Researcher: The target is a STAS domain-containing protein from an unclassified Amycolatopsis.

Target sequence: MARSFKNIDTSGRSSLAVETRHPRPGQALVMVGGEVDLATAPRLADEVNALCRTPHHSVVVDLSGVNFLSVRGIAVLLSLQRHCREASTELSLIFSPAVRRILERLDSSEFFATSELLRPAPMRTGPSCRA

Starting antibody Fv, numbered sequentially along each chain: VH: QVQLVQSGAEVKKPGSSVKVSCKASGYSLTNGFIHWVRQAPGQGLEWIGYILALPGYTEYNQKFKDKATITADESTNTAYMELSSLRSEDTAVYYCARRSGEYSYWGQGTLVTVSS VL: DIQMTQSPSTLSASVGDRVTITCSASSSKIYVHWYQQKPGKAPKLLIYTNSNRASGVPARFSGSGSGTEFTLTISSLQPDDFATYYCHQSYSGPWTFGQGTKVEVK

A model of the two together, with the target as the first chain:
């Protein structure tokens, strides 16, 4: 049964992938890829609403795989940010270059711009050799 | 030449409502946010709320949540704020405003006077 | 809610004085903007995003600060600078203003 990607099947022009993980107690990581447009933004909203029904200490939304973000998608992020503020949940957003450019054009970057990027610490990296 | 032009001053009785308009020119409301701010006589600035005109997402200051309703009409490029159940302490100048990087655009203000 | 507290509430100064207005926030990780307002007029942006001067604003105006402490400085007060000044934050959606600082003739 295909759950996470049901709404991408009709044309191939628009797709959205959303996966929520809980890497630590009280932490949620929402990984988002593809396009958040008029057709797919409701799917992101459903995931965000489900997330908000349980308490968290921190939430990370990783949009680094997103290549398009509609105004409706921005509204979903604003709704999540409002929820986190009211619940005293730490929120971190990771933007792709494409999303950052969209936010700048829409005068939206100030709502998000000083948020520190928080990453789960999955493993230590080796030496920073560029060979 | 971005401009925000507001409707004219209003004198209202307690218990009534008022709808203040904010027409944008040189700028499409669908490209950002319109905020509403009030200033009572001799007082500081108080944020009321904002609208992202498309899709009509709003957020309000908790103080004004049951007082103000912010809407927008993209076909006329106009934002609105309706104040309900007016009381004398709602007497103030009401501004619409937008900020875009190094620029800030404010309407001229609309004086709403609530008196018997 | 983020609280913004300005100091002082009123400041008497003479032309040529260096004027400093401070703004303390109840939370970090915010943008602070500074506005000037004269009686009967809408606020005018001076400084955006802590330290950037808005278009057309004279170089005597500067902003600084980070974390929870922010400052507006007027290096040499001019007659046109007698006005009320507000700090303002816009992080996370809601706008919050400080209570204002009136700069008046000594």
């Amino acid at each position: 049964m295909a759950r996470s990607f049901k709404n991408i099947d009709t044309s191939g022009r628009s797709s959205l992938a959303v996966e929520t993980r809980h890497p630590r107690p009280g932490q949620a990581l929402v990984m988002v890829g593809g396009e958040v447009d008029l057709a797919t933004a409701p799917r992101l909203a459903d995931e965000v609403n489900a997330l908000c029904r349980t308490p968290h200490h921190s939430v990370v939304v990783d949009l680094s795989g997103v290549n398009f973000l509609s105004v409706r998608g921005i509204a979903v992020l604003l709704s999540l940010q409002r929820h986190c503020r009211e619940a005293s949940t730490e929120l971190s957003l990771i933007f792709s270059p494409a999303v950052r450019r969209i936010l700048e054009r829409l005068d939206s970057s100030e709502f998000f711009a000083t948020s520190e990027l928080l990453r789960p610490a999955p493993m230590r990296t080796g030496p920073s050799c560029r060979a | 030449q971005v401009q925000l032009v507001q409707s004219g001053a209003e004198v209202k009785k307690p218990g009534s409502s008022v709808k203040v308009s904010c027409k944008a020119s040189g700028y499409s409301l669908t490209n950002g946010f319109i905020h509403w701010v009030r200033q009572a006589p001799g007082q500081g600035l108080e944020w009321i709320g904002y609208i992202l005109a498309l899709p009509g997402y709003t957020e309000y200051n908790q103080k004004f949540k049951d007082k103000a309703t912010i809407t927008a009409d993209e076909s006329t490029n106009t934002a609105y704020m309706e104040l309900s159940s007016l009381r004398s302490e709602d007497t103030a100048v009401y501004y619409c405003a937008r900020r875009s990087g190094e620029y800030s655009y404010w309407g001229q203000g609309t004086l709403v006077t609530v008196s018997s | 809610d983020i609280q913004m507290t300005q100091s002082p509430s009123t400041l008497s100064a003479s032309v040529g004085d260096r004027v400093t207005i401070t703004c303390s926030a109840s939370s970090s990780k915010i943008y602070v903007h500074w506005y000037q307002q004269k009686p009967g007029k809408a606020p005018k942006l001076l400084i955006y995003t802590n330290s950037n001067r808005a278009s057309g604003v004279p170089a005597r105006f500067s902003g600084s600060g980070s974390g929870t402490e922010f400052t507006l400085t007027i290096s040499s007060l001019q007659p046109d600078d007698f006005a009320t000044y507000y700090c303002h934050q816009s992080y996370s959606g809601p706008w919050t203003f400080g209570q204002g600082t009136k700069v008046e003739v000594k």

Modeller: All structures and outcomes here are computed, and none has been tested experimentally.

Researcher: The first round pairs VH Pro55Val and Tyr57Trp. Pro55 touches target Val71, Arg72 and Ala75, while Tyr57 lies against Ala75, Leu78 and Ser79. What happens?

Modeller: The modelled interface improves, making this the running best. Val55 keeps target Val71 and Arg72, and Trp57 covers Leu78, Ser79 and Arg82. The larger ring may suit this helical surface, though neither swap is tested alone.

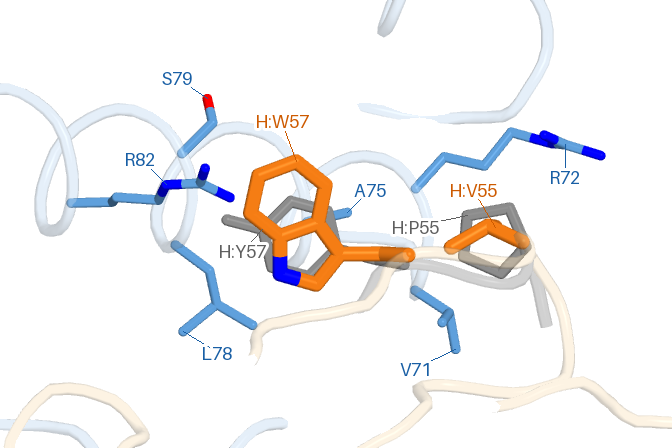
VH Pro55Val and Tyr57Trp near target Val71, Leu78 and Arg82, with old side chains gray, new ones orange and target residues blue. Here and below, any dashes link polar atoms that lie close in one sampled model; the description keeps to bonds found in a majority of the models.

Researcher: Next come VH Gly101Arg with VL Ser92Tyr and Pro94Ile. Gly101 grazes target Asp107, Ser92 hydrogen-bonds to Arg85 and Phe111, and Pro94 rests on Arg85.

Modeller: These are predicted to be advantageous and carry forward. The binder shifts, and Tyr92 spreads across target Gln81, Arg85 and Ala113. That coverage may help, since Arg101 and Ile94 find no lasting partner.

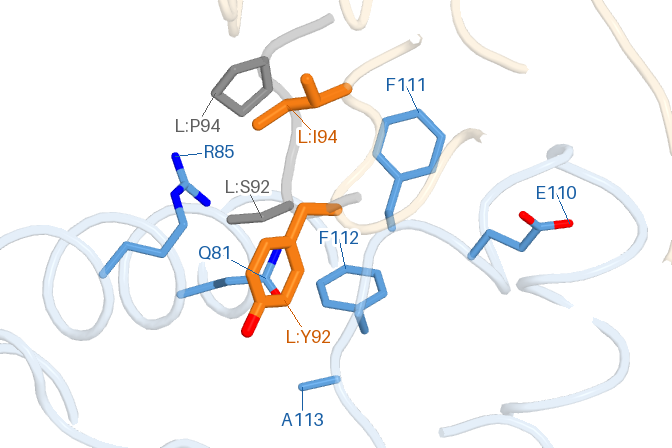
VL Ser92Tyr and Pro94Ile near target Gln81, Arg85 and Ala113.

Researcher: What about VH Phe33Pro and Ala53Leu? Phe33 meets target Leu78, Ser108 and Phe111; Ala53 has no stable contact.

Modeller: The modelled interface improves, so both stay. Pro33 touches target Asp107 and Phe111, while Leu53 makes no stable contact. The binder resettles, bringing VH Leu54 to target Leu106 and VH Val55 to Ile74 and Ala75, perhaps a closer hydrophobic fit.

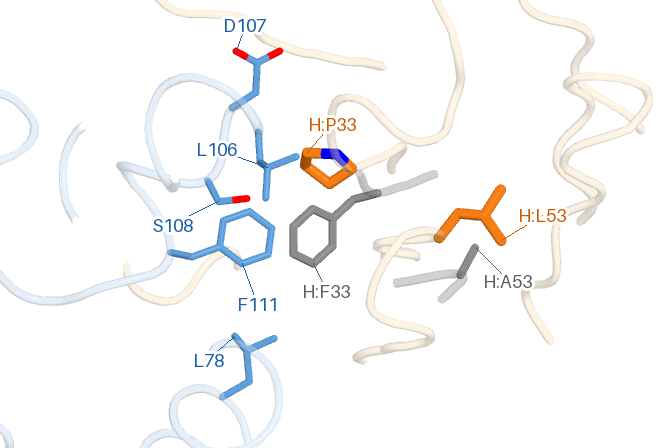
VH Phe33Pro and Ala53Leu near target Leu78, Asp107 and Phe111.

Researcher: And VH Leu52Val with Val55Leu? Leu52 brushes target Leu78 and Ser108, and Val55 nestles against Val71, Ile74 and Ala75.

Modeller: That is predicted to be severely damaging, and is dropped. Val52 reaches target Phe111, while Leu55 loses Ala75. Side-chain shape may matter here, but the contacts hardly explain so large a decline.

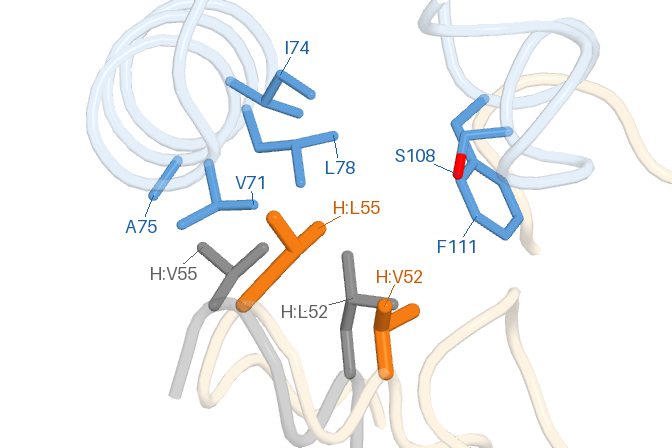
VH Leu52Val and Val55Leu near target Val71, Ala75 and Phe111.

Researcher: Now VH Gly32Ile and VL Ser90Phe. Gly32 skims target Leu106 and Asp107, and Ser90 hydrogen-bonds to Glu110.

Modeller: The modelled interface deteriorates, so neither stays. Ile32 gains nothing, and Phe90 lies against target Glu110 without hydrogen-bonding. VH Arg99 and Ser100 also release target Glu110 and Asp107, probably leaving those acids short of polar partners.

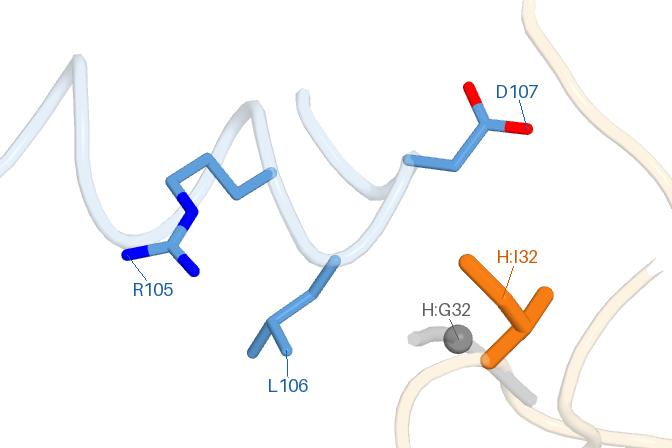
VH Gly32Ile beside target Arg105, Leu106 and Asp107.

Researcher: How do VH Val55Pro and VL Tyr92Gln fare? Val55 touches target Val71, Ile74 and Ala75; Tyr92 touches Gln81, Ala113 and the Glu110 backbone.

Modeller: The pair is predicted to be damaging and is discarded. Gln92 hydrogen-bonds to target Arg85 and the Phe111 backbone, but Pro55 retains only Ala75, and VH Leu54 loses Val71 and Leu106. Reduced hydrophobic contact is a plausible cause.

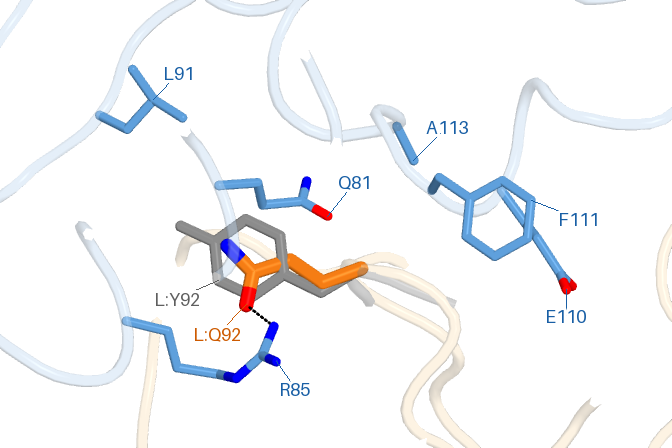
VL Tyr92Gln near target Gln81, Arg85 and Phe111.

Researcher: Suppose VL Tyr92Gln comes with VL Ser90Arg, replacing that same tyrosine and the serine bonded to target Glu110?

Modeller: This combination is predicted to be advantageous and becomes the running best. In a shifted pose, Arg90 forms salt bridges with target Asp107 and Glu110, taking over from VH Ser100 and Arg99. Gln92 hydrogen-bonds to target Arg85 and the Glu110 backbone. A positive charge between the acids likely helps, though the swaps share the credit.

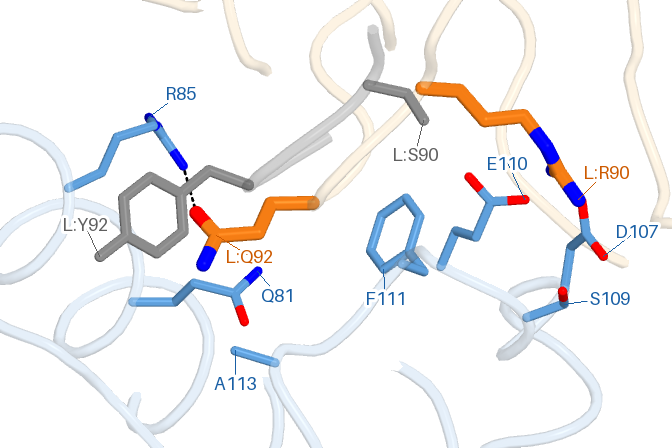
VL Ser90Arg and Tyr92Gln near target Arg85, Asp107 and Glu110.

Researcher: Then VH Asn31His with VL Lys29Arg and Gln92Tyr? Asn31 hydrogen-bonds to target Arg105, Lys29 pairs with Glu90, and Gln92 contacts Gln81, Arg85 and Glu110.

Modeller: The modelled interface deteriorates, and the running best stands. Arg29 keeps the salt bridge and adds bonds to target Leu91 and Ser92. However, His31 and Tyr92 lose their predecessors' hydrogen bonds, and VL Tyr31 and His33 leave target Glu110, which may outweigh that gain.

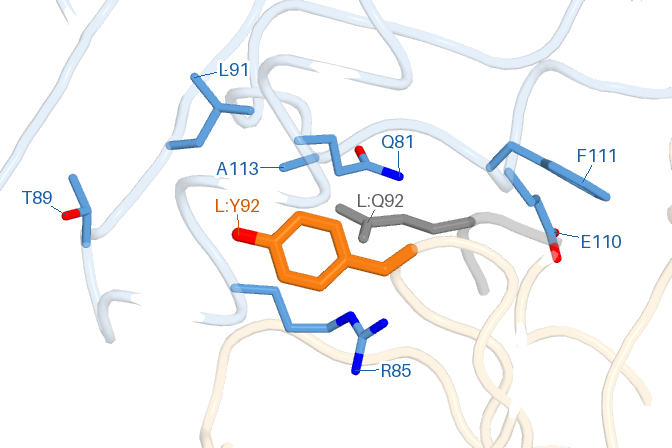
VL Gln92Tyr near target Gln81, Arg85 and Ala113.

Researcher: What if VL Gln92Tyr, at that same site, accompanies VH Leu29Ile, where the leucine has no steady target contact?

Modeller: Predicted to be damaging, and not kept. Ile29 likewise finds no partner. Tyr92 covers target Gln81, Arg85 and Ala113 without hydrogen-bonding, and VL Tyr31 and His33 again leave target Glu110, suggesting that this polar network matters.

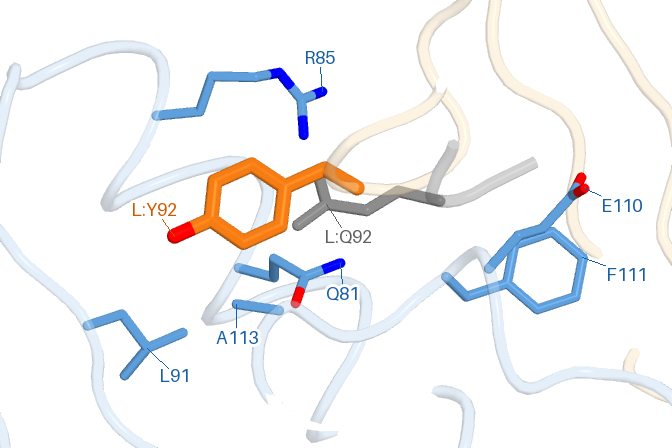
VL Gln92Tyr beside target Arg85, Glu110 and Ala113.

Researcher: And VL Gln92Tyr with VH Gly32Ser? Gly32 makes a backbone hydrogen bond with target Arg105.

Modeller: This is predicted to be tolerated, leaving the running best unchanged. Ser32 hydrogen-bonds to target Asp107, and Tyr92 preserves the backbone bond to Glu110 while adding one to Gln81. These may offset the lost Arg85 bond.

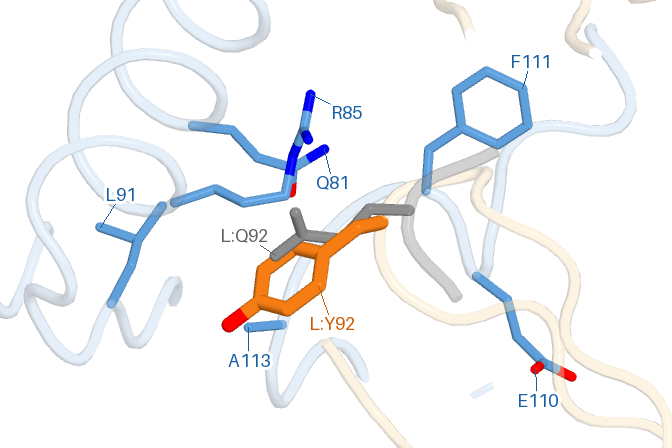
VL Gln92Tyr near target Gln81, Glu110 and Phe111.

Researcher: Consider VL Lys29Arg and Trp95Leu. Lys29 bridges to target Glu90, while Trp95 has no regular partner.

Modeller: The modelled interface holds about level, so neither is adopted. Arg29 preserves the charge pair, and Leu95 makes no stable contact. VL Gln92 loses its hydrogen bonds as the binder moves, so those appear dispensable here.

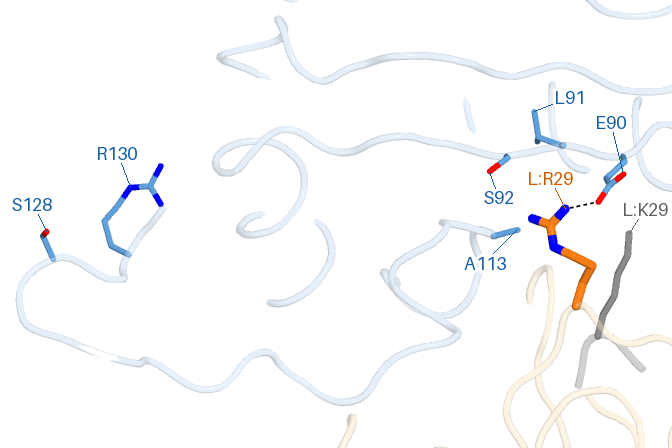
VL Lys29Arg near target Glu90, Leu91 and Ser92.

Researcher: What about VH Leu29Ile with VL Arg90Ser and Gln92Tyr? Leu29 lacks a partner, Arg90 bridges target Asp107 and Glu110, and Gln92 contacts Gln81, Arg85 and Glu110.

Modeller: The modelled interface deteriorates, and all are dropped. Ile29 remains unengaged, Tyr92 makes no hydrogen bonds, and Ser90 bonds only to target Glu110. VH Arg99 and Ser100 return to the acids, apparently without making up the loss.

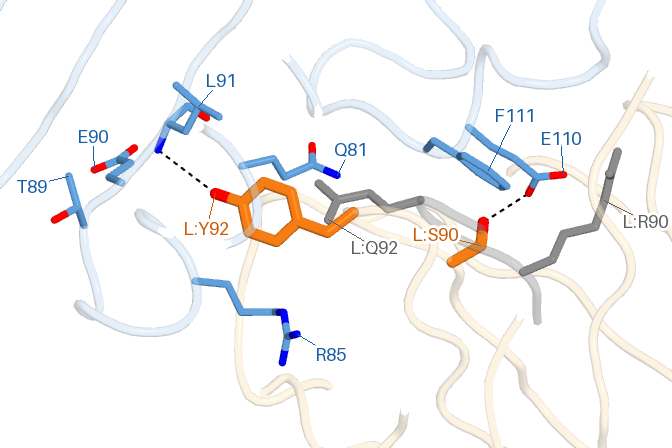
VL Arg90Ser and Gln92Tyr near target Arg85, Glu110 and Phe111.

Researcher: Next, VH Arg99Leu joins VL Gln92Tyr. Arg99 now only brushes target Asp107.

Modeller: They are predicted to be damaging and are set aside. Leu99 is similarly marginal, while Tyr92 bonds to target Gln81 but lets go of Arg85 and Glu110. VL Tyr31 also leaves Glu110, so a looser hold there may contribute.

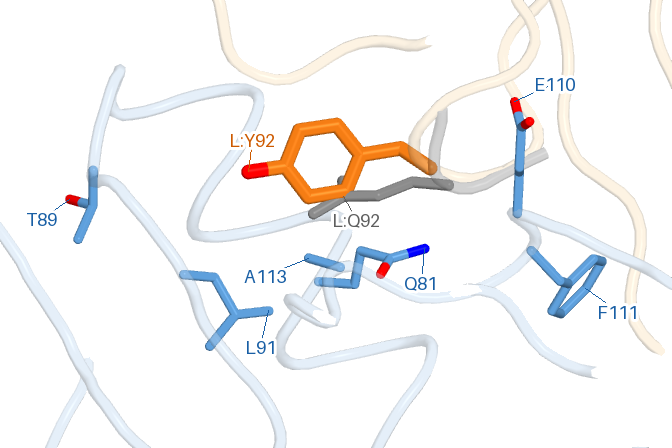
VL Gln92Tyr near target Gln81 and Glu110, with the old binder laid onto the new pose.

Researcher: How about VH Thr30Lys and VL Lys29Arg? Thr30 grazes target Arg105, and Lys29 pairs with Glu90.

Modeller: The swaps are predicted to be tolerated, without displacing the running best. Lys30 has no lasting contact, and Arg29 maintains the salt bridge, suggesting that either positive side chain serves target Glu90.

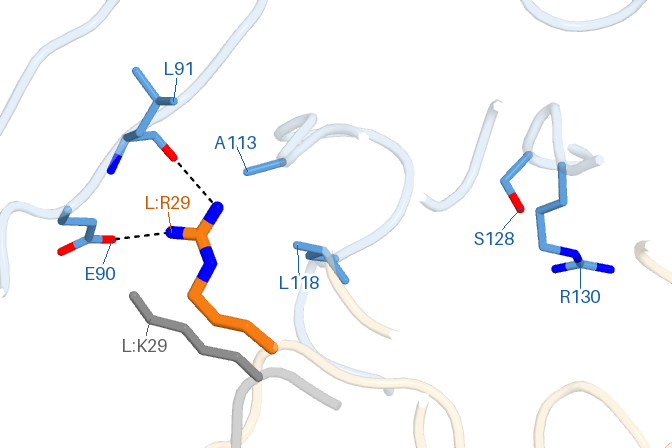
VL Lys29Arg near target Glu90 and Leu91.

Researcher: And VH Tyr50Arg with VL Arg90Pro? Tyr50 rests against target Phe111, and Arg90 bridges Asp107 and Glu110.

Modeller: The modelled interface deteriorates sharply, so both go. Arg50 still touches target Phe111, but puts charge against a hydrophobic ring. Pro90 touches Glu110 yet cannot form salt bridges. Either could be costly, even with VH Arg99 and Ser100 re-engaging the acids.

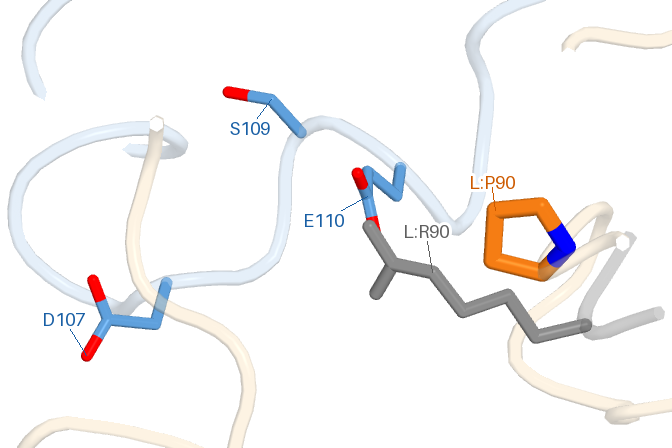
VL Arg90Pro near target Asp107, Ser109 and Glu110.

Researcher: Now VH Asn31His and Leu54Ile with VL Gln92Tyr. Asn31 bonds to target Arg105, Leu54 touches Val71, and Gln92 contacts Gln81, Arg85 and Glu110.

Modeller: This set is predicted to be damaging and is not retained. Ile54 keeps target Val71, but His31 and Tyr92 give up the hydrogen bonds, and VL Tyr31 and His33 leave target Glu110. Those polar losses are the likelier cause.

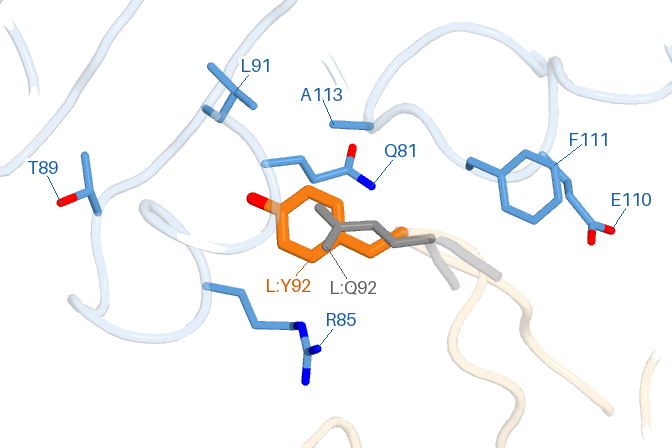
VL Gln92Tyr beside target Gln81, Arg85 and Glu110.

Researcher: What follows from VH Glu59Tyr and VL Asn50Tyr? Glu59 forms salt bridges with target Arg82 and Arg85; Asn50 has no stable contact.

Modeller: The modelled interface deteriorates greatly, and the pair is dropped. Neither tyrosine engages the target, and in the shifted pose VH Thr58 also releases target Arg82. Removing the negative charge facing those arginines probably matters most.

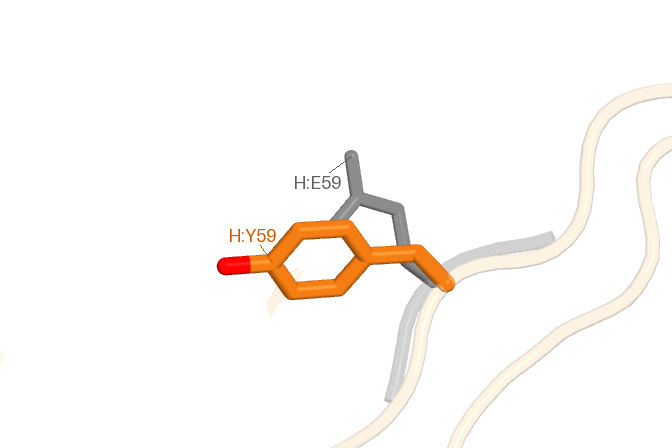
VH Glu59Tyr with the old binder laid onto the new pose and no target residue close enough to draw.

Researcher: Which design is best overall, and what does this target want?

Modeller: The design from round seven is predicted to be far better than the start. It carries VH Phe33Pro, Ala53Leu, Pro55Val, Tyr57Trp and Gly101Arg, with VL Ser90Arg, Ser92Gln and Pro94Ile.

Its sequence: VH: QVQLVQSGAEVKKPGSSVKVSCKASGYSLTNGPIHWVRQAPGQGLEWIGYILLLVGWTEYNQKFKDKATITADESTNTAYMELSSLRSEDTAVYYCARRSREYSYWGQGTLVTVSS VL: DIQMTQSPSTLSASVGDRVTITCSASSSKIYVHWYQQKPGKAPKLLIYTNSNRASGVPARFSGSGSGTEFTLTISSLQPDDFATYYCHQRYQGIWTFGQGTKVEVK

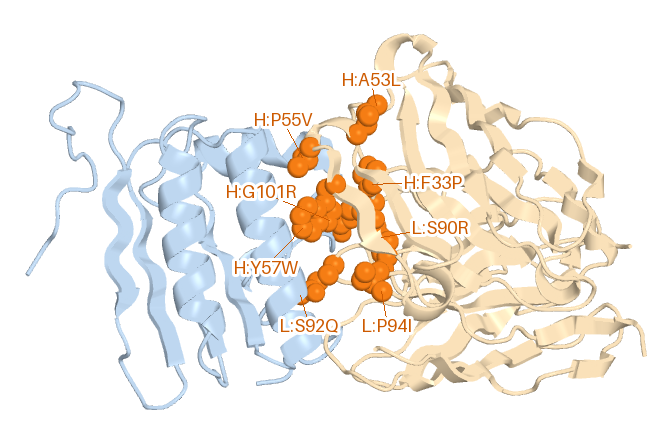
The final complex, with target pale blue, binder pale orange and side chains that differ from the start as orange spheres.

Modeller: The predictions favor hydrophobic cover from VH: Leu54, Val55 and Trp57 along the target helix from Val71 to Arg82, and Pro33, Tyr50 and Leu52 around target Phe111. They also favor complementary charges: VH Glu59 facing target Arg82 and Arg85, VL Arg90 between target Asp107 and Glu110, and lysine or arginine at VL 29 for target Glu90. Polar support comes from VH Asn31 at target Arg105, and VL His33 and Gln92 at target Glu110.

With the caveat that swaps always come in groups, the predictions argue against removing those charges, reshaping VH 52 and 55, or placing arginine at VH 50. Tyrosine at VL 92 features in an early gain, but once VL Arg90 is present, glutamine appears the safer choice.